The target is an antibiotic biosynthesis monooxygenase from Rhodobacterales.

Target sequence: MQLLIQNTTNDPEAWKNVFETDREAQAAAGLSLLQMWHAEGDPNAIWLLFEVSDRDRAQAWVDSPQSALHATRAGIIDSAVHFLQIA

Starting minibinder sequence: SNIQKLRRIAMVLYVIAREQGDKEGMKKLQEILRPFLPSLKQLKGIKLEDILEIADEEEAEKLRKMYERVRSGELDLRELIKEVKEEEEKAAQ

Co-folded model of the target and the binder:
């Protein structure tokens, strides 16, 4: 089970700082970062792939108010989330 | 950034709309916040004090005053929601 997240930020430095502060909460939710990319030619368009070891904890993390607060600190202006299975 | 301040304003207005049981106001604010949030469920548990904690001191004071003025009836919640939507549309241009 994987979780794919797309975040567009208007402050990629702030985004990086907030992301690093969230790493402990990610681990507690059973999320392990597999890959981080920027869209080609757009360092503000960030893609994240997580391995999901606990589907319910990952959903709780996605739905948590702390994620909304982190997003506003991270300069996020657009965000999308996809839970994925191997086809 | 101005868009992130606008978003924090929208979240404070959502807290008020939820406190007052204003389902139409909540729905309008959810639409304003949707691009920023991958899950609208994030709003159900959001608290005023948490929003104030992430704002700088000047912004937090303005947000606290706005919250109190809307709750007292000095400011109209629906007019503020409209203003936030209009400002969001300008920022998207």
């Amino acid at each position: 089970m994987q979780l794919l997240i797309q975040n567009t930020t208007n402050d990629p430095e702030a985004w990086k700082n907030v992301f690093e502060t969230d790493r402990e909460a990610q681990a507690a939710a059973g999320l392990s970062l597999l890959q981080m990319w920027h869209a080609e030619g757009d360092p503000n368009a960030i893609w994240l792939l997580f391995e999901v070891s606990d589907r319910d904890r990952a959903q709780a993390w996605v739905d948590s108010p702390q994620s909304a607060l982190h997003a506003t600190r991270a300069g996020i202006i657009d965000s999308a989330v996809h839970f994925l299975q191997i086809a | 950034s101005n868009i992130q301040k606008l978003r924090r304003i929208a979240m404070v207005l959502y807290v008020i709309a939820r406190e007052q049981g204003d389902k139409e106001g909540m729905k309008k604010l959810q639409e304003i916040l949707r691009p920023f949030l991958p899950s609208l469920k994030q709003l159900k548990g959001i608290k005023l004090e948490d929003i104030l904690e992430i704002a700088d001191e000047e912004e937090a004071e303005k947000l606290r005053k706005m919250y109190e003025r809307v709750r007292s009836g000095e400011l109209d919640l629906r007019e503020l929601i409209k203003e936030v939507k209009e400002e969001e549309e300008k920022a998207a241009q």

All structures and binding effects described here are computed predictions, not measurements.

## Mutant 1

Q: Phe36, in the binder's second helix, rests against target Ile77. Would Phe36→Arg be preferred over the baseline, currently the starting design, for engaging the target?

A: No, the baseline is predicted to bind far better. No reliable complex emerges for the mutant. A charged group probably suits the hydrophobic Ile77 much less than an aromatic ring does.

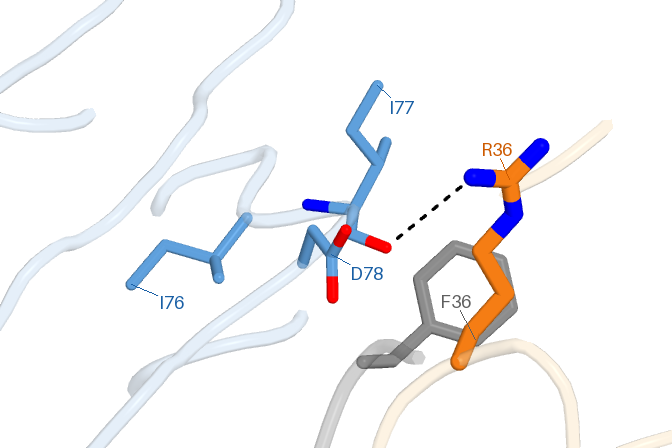
Phe36→Arg near target Ile76, Ile77 and Asp78, with the old side chain gray, the new one orange and target residues blue. Dashes in these pictures mark polar contacts in a single prediction; a bond that most other predictions lack is treated as absent in the text.

## Mutant 2

Q: Binder loop residue Leu37 contacts target Ala68. Can you predict the consequence of Leu37→Glu for target engagement?

A: Much weaker engagement is expected, and the binder's placement becomes uncertain. Pressing a carboxylate against alanine's methyl group likely strips away water without supplying a polar partner.

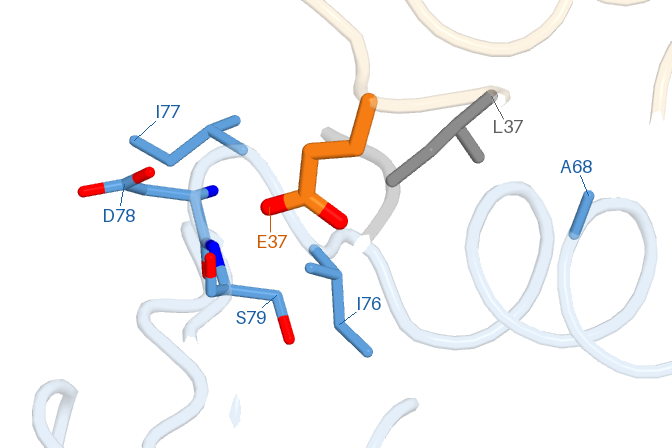
Leu37→Glu with target Ala68 and Ile76 through Ser79.

## Mutant 3

Q: Gln42, in the binder's third helix, hydrogen-bonds to the backbone of target Val62 and Ala68, shares a backbone-to-backbone bond with Asp63, and touches Asp63, Ser64, Ser67 and Ala68. What's Gln42→Lys likely to do to binding?

A: It is predicted to diminish it sharply, leaving no dependable binding geometry. Despite the nearby acidic Asp63, a long, charged side chain may fit poorly so close to the target's backbone.

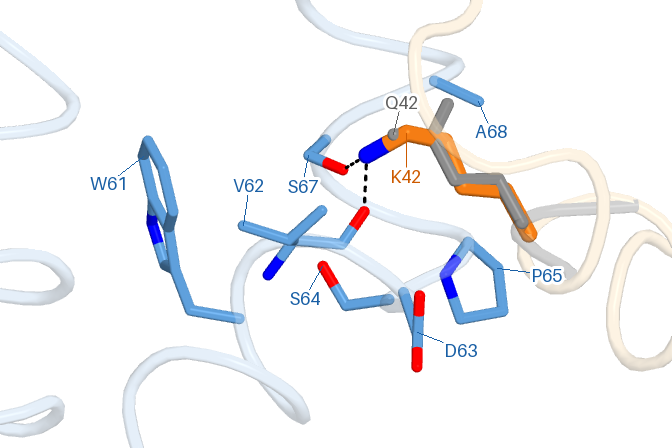
Gln42→Lys with target Trp61 through Pro65, Ser67 and Ala68.

## Mutant 4

Q: Say we engineer Phe36→Tyr into the binder, altering the ring that meets target Ile77. Gain, loss, or no real change in binding?

A: No real change is predicted, so the baseline stays. Tyrosine keeps the Ile77 contact, suggesting that the ring does the work and the hydroxyl is merely tolerated.

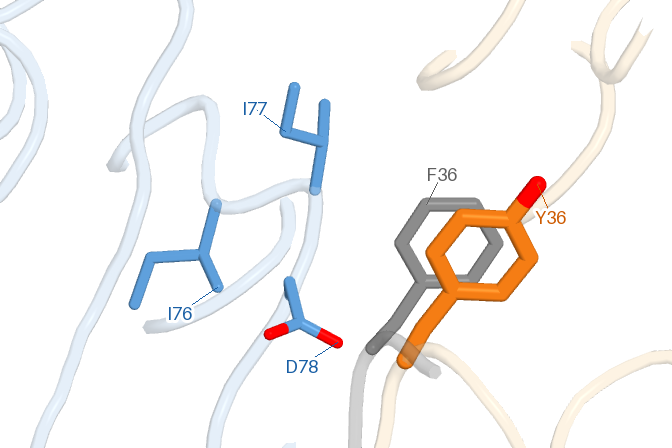
Phe36→Tyr beside target Ile76, Ile77 and Asp78.

## Mutant 5

Q: With Leu37→Asn replacing the loop leucine against target Ala68, does the binder become more or less sticky, or neither?

A: Far less sticky, by prediction, with no convincing docked arrangement. Neutral asparagine fares as poorly as glutamate, so losing hydrophobic bulk is a likelier explanation than charge alone.

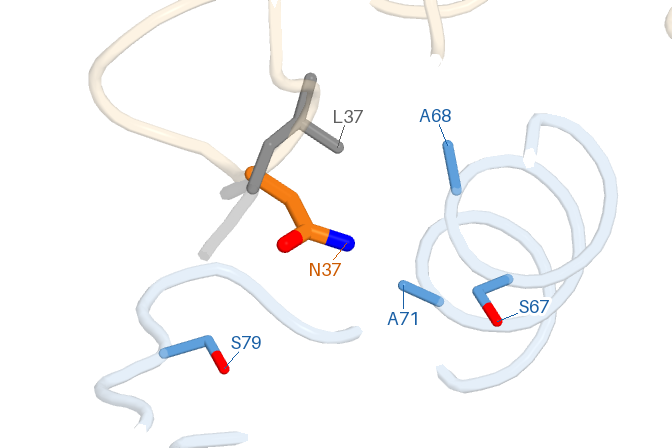
Leu37→Asn with target Ser67, Ala68, Ala71 and Ser79.

## Mutant 6

Q: Ile3, in the binder's first helix, only grazes target Asn10 and Ile77. Would Ile3→Gln be preferred over the baseline?

A: No, the baseline is predicted to bind better. The glutamine hydrogen-bonds to Asn10, but binder Phe36 shifts from target Ile77 to Ala71 and Thr72, and binder Arg8 moves its hydrogen bond to Thr72's backbone. The added bond may not repay the disturbed packing around Ile77.

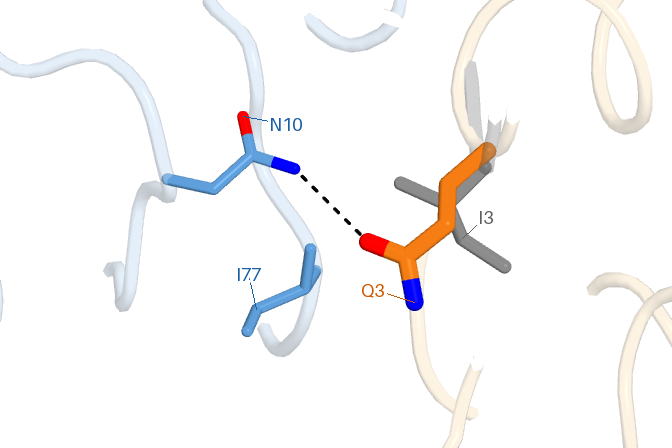
Ile3→Gln beside target Asn10 and Ile77.

## Mutant 7

Q: Binder Gln42 nestles against the target between Val62 and Ala68, bonding to its backbone. What consequence do you predict for Gln42→Ile?

A: Engagement is expected to be much weaker, and the mutant cannot be placed reliably. Isoleucine has no side-chain hydrogen bonds to offer, and its branched shape may crowd this close approach.

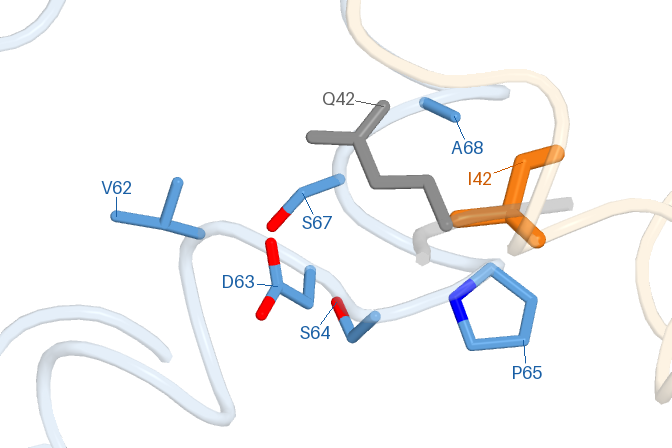
Gln42→Ile with target Val62 through Pro65, Ser67 and Ala68.

## Mutant 8

Q: Arg7, in the binder's first helix, lies against target Ala71 and Thr72 and hydrogen-bonds to the backbone of Ile76. What's Arg7→Met likely to do to binding?

A: It is predicted to enhance it, and this mutant becomes the baseline. Methionine keeps only the Thr72 contact. Binder Met11 now reaches target Ala68, and binder Arg8 switches its hydrogen bond to Thr72's backbone. An uncharged, flexible chain may suit this largely nonpolar patch well enough to outweigh the lost bond.

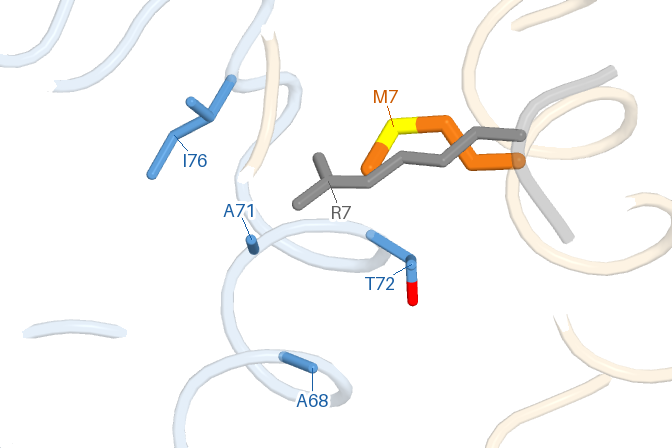
Arg7→Met with target Ala68, Ala71, Thr72 and Ile76.

## Mutant 9

Q: Say we engineer Ile3→Val into the binder, shortening a residue that brushes target Asn10 and Ile77. Gain, loss, or no real change?

A: No real change in predicted binding, so isoleucine stays. Valine skims the same two residues. Given the glutamine result, nonpolar character seems to matter more here than exact size.

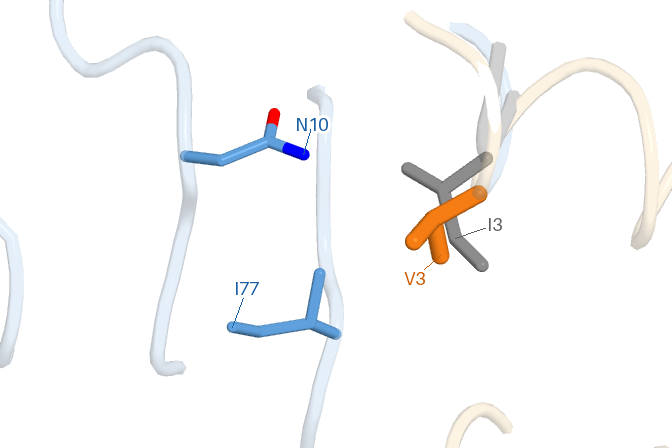
Ile3→Val beside target Asn10 and Ile77.

## Mutant 10

Q: In the baseline carrying Met7, binder Phe36 still leans on target Ile77. With Phe36→Arg in this setting, does the binder's stickiness change?

A: Yes, it is predicted to be far less sticky. This time arginine is modelled touching Ile77, as is binder Ile3. Contact alone is apparently not enough: the site seems to favor an uncharged aromatic ring.

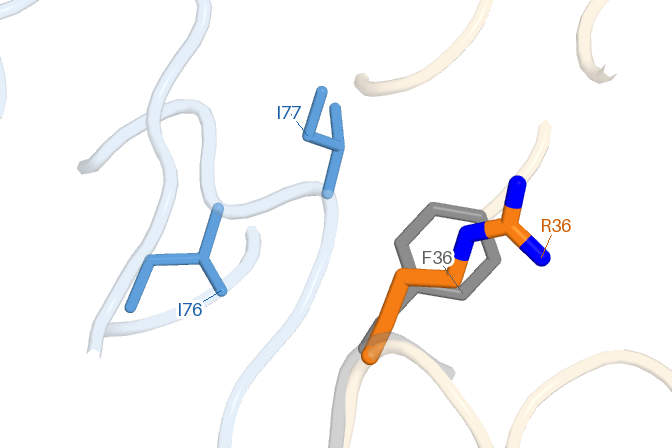
Phe36→Arg beside target Ile76 and Ile77.

## Mutant 11

Q: Arg8, in the binder's first helix, touches target Thr72 and hydrogen-bonds to its backbone. Would Arg8→His be preferred over the baseline?

A: No, the baseline is expected to bind better. Histidine touches Thr72 without the bond, while binder Gln4 and Met11 lose their packing against target Gly75 and Ala68, respectively. A short, mostly neutral ring may substitute poorly for a flexible, positive chain.

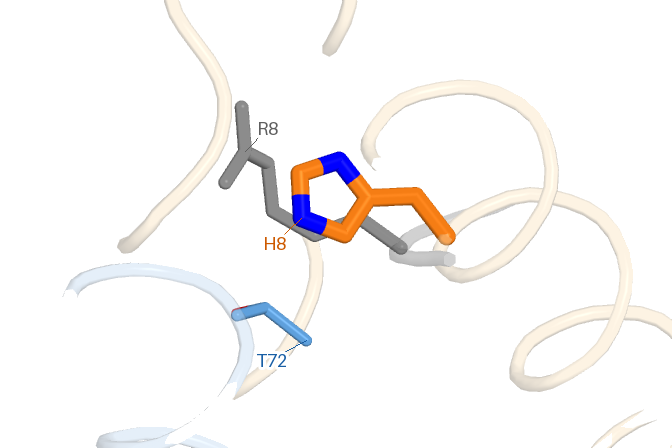
Arg8→His beside target Thr72.

## Mutant 12

Q: Met11, in the binder's first helix, sits against target Ala68 and Thr72. Can you predict the consequence of Met11→Glu for engagement?

A: Much weaker engagement is predicted, with no trustworthy bound structure. The edit probably forces a charge against a surface better served by methionine's nonpolar chain.

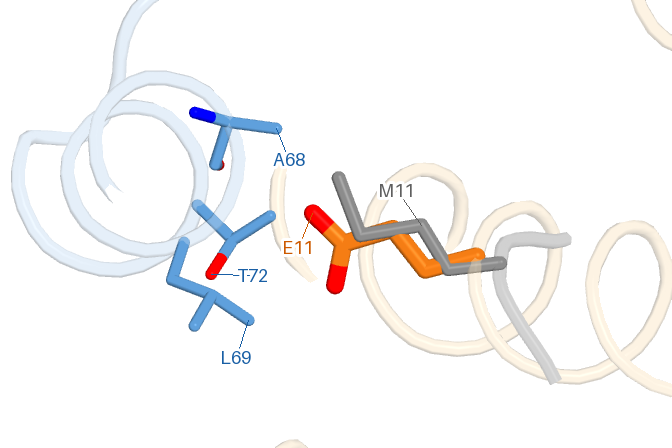
Met11→Glu laid onto the earlier design's pose, with target Ala68, Leu69 and Thr72.

## Mutant 13

Q: What's Met11→Lys likely to do to binding, at that same binder position facing target Ala68 and Thr72?

A: It is expected to diminish it greatly, and the complex is again uncertain. Lysine is long and flexible like methionine, so the two results suggest that this spot rejects charge of either sign.

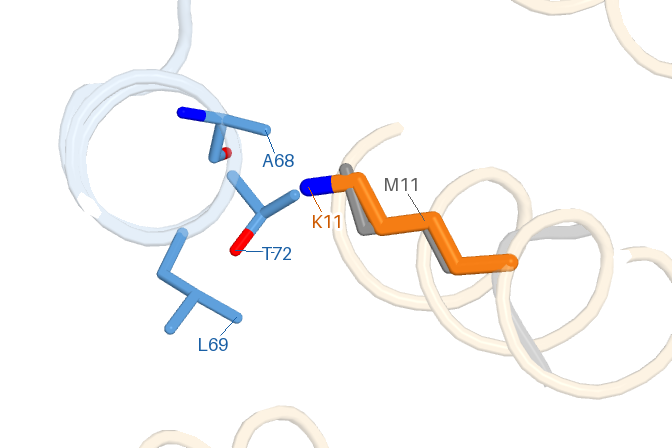
Met11→Lys overlaid on the earlier design's pose, with target Ala68, Leu69 and Thr72.

## Mutant 14

Q: Lys41, in the binder's third helix, contacts target Asp63. Say we engineer Lys41→His: gain, loss, or no real change?

A: A loss in predicted binding. Histidine still touches Asp63, so the contacts alone do not explain it. Lysine's positive charge plausibly complements the aspartate better.

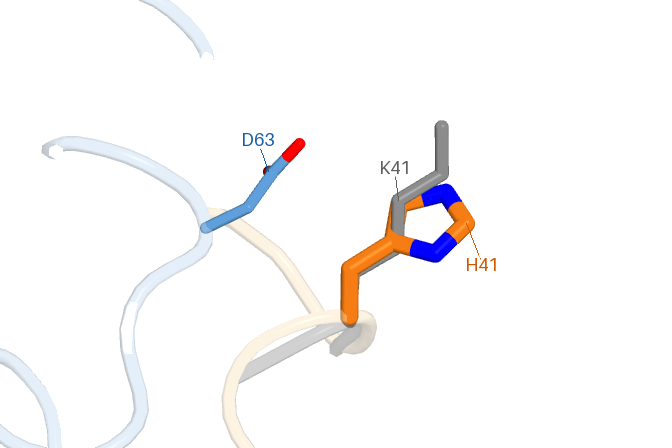
Lys41→His beside target Asp63.

## Mutant 15

Q: Binder Arg8 rests on target Thr72 and bonds to its backbone. With Arg8→Lys, does the binder become more or less sticky, or neither?

A: It is predicted to become stickier, and Lys8 joins Met7 in the baseline. Lysine touches Thr72 without the hydrogen bond. Binder Ile3 gains packing against target Ile77 and binder Ile54 against Thr72, while binder Met11 and Ile46 lose target Ala68 and Pro65, respectively. Histidine also drops the bond, so lysine's advantage may come from keeping a positive charge on a slim, flexible chain.

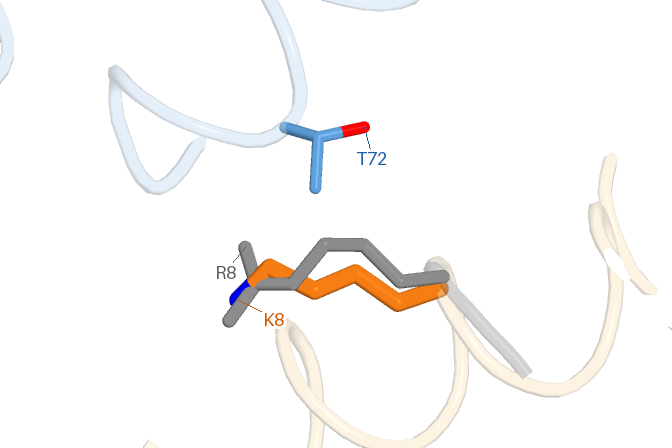
Arg8→Lys beside target Thr72.

## Mutant 16

Q: Binder Gln42 still bonds to the backbone of target Val62, Asp63 and Ala68, with further contacts including Ser64 and Ser67. Would Gln42→Ala be preferred over the baseline?

A: Yes, it is predicted to bind better, and the edit is carried forward. Alanine retains only the backbone-to-backbone bond with Asp63. Binder Pro38 moves from target Ser79, Ala80 and Val81 to Ser67. Glutamine's side-chain bonds thus appear dispensable. A small residue may let the neighboring loop resettle, whereas lysine and isoleucine, tried on an earlier baseline, may simply fit badly.

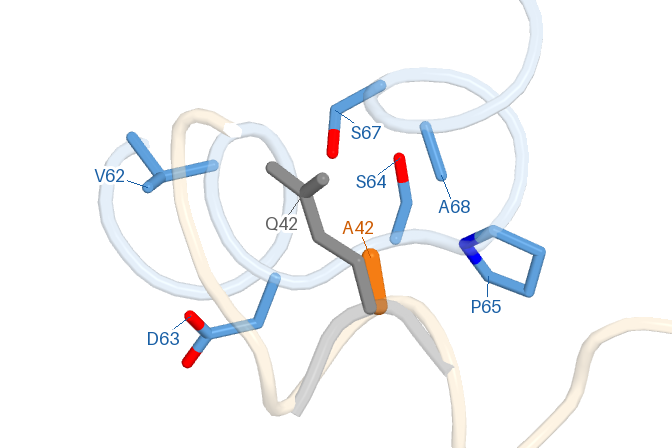
Gln42→Ala with target Val62 through Pro65, Ser67 and Ala68.

## Mutant 17

Q: Gly45, in the binder's third helix, scarcely reaches target Pro65. What consequence do you predict for Gly45→Val?

A: Essentially no change in engagement is expected, so glycine stays. Valine settles against Pro65, but binder Ile3 and Met7 lose their packing against target Ile77 and Thr72, respectively. The gain and losses may cancel.

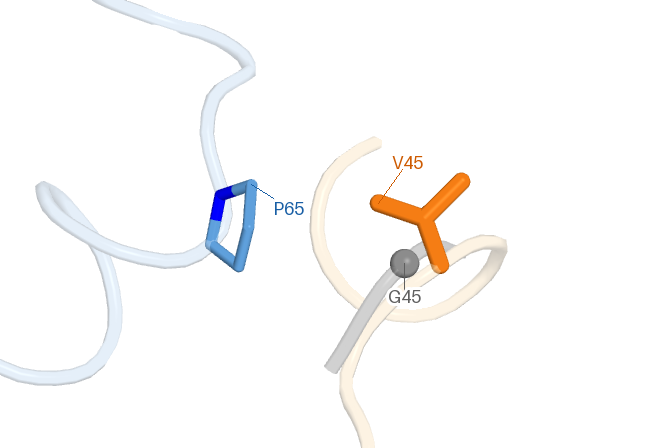
Gly45→Val beside target Pro65.

## The resulting design

The best design overall is mutant 16, carrying Arg7→Met + Arg8→Lys + Gln42→Ala. It is predicted to bind far better than the starting design, and its interface is modelled with confidence.

Final sequence: SNIQKLMKIAMVLYVIAREQGDKEGMKKLQEILRPFLPSLKALKGIKLEDILEIADEEEAEKLRKMYERVRSGELDLRELIKEVKEEEEKAAQ

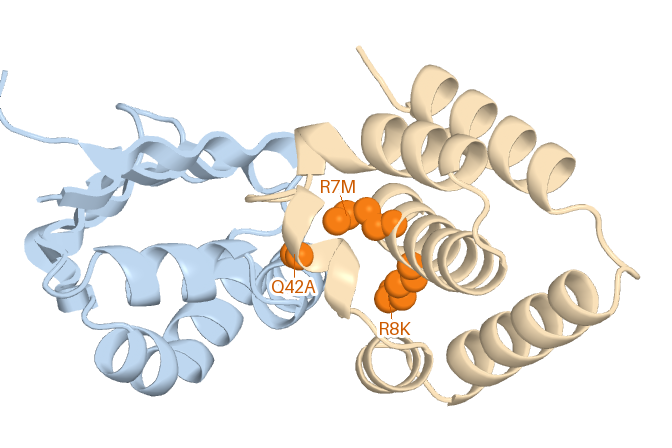
The whole final complex, with the target pale blue, the binder pale orange and side chains that differ from the start as orange spheres.

## What this target wants from a binder

The predictions favor nonpolar contact with the target's helical Ala68 and Thr72 and its strand residue Ile77. On the binder, that means an aromatic ring at position 36 (Phe or Tyr), leucine at 37, methionine at 7 and 11, and isoleucine or valine at 3. Around this core, they favor lysine at 8 against target Thr72, lysine at 41 beside target Asp63, and a small alanine at 42, whose backbone bonds to that aspartate.

The final model also has hydrogen bonds from binder Ser1, Pro35 and Ser39 to target Asn10, Ser79 and Asp63, respectively, while binder Ile46, Asp50 and Ile54 gather around target Leu69. No mutant alters these positions, so their importance is untested.

The predictions argue most strongly against charge at binder positions 11 and 36, polar replacements at 37, and lysine or isoleucine at 42. Histidine at 8 or 41 and glutamine at 3 also lower predicted binding. Hydrogen bonds alone are a poor guide here: each retained edit gives up at least one, which suggests that a side chain's fit and chemical character matter more.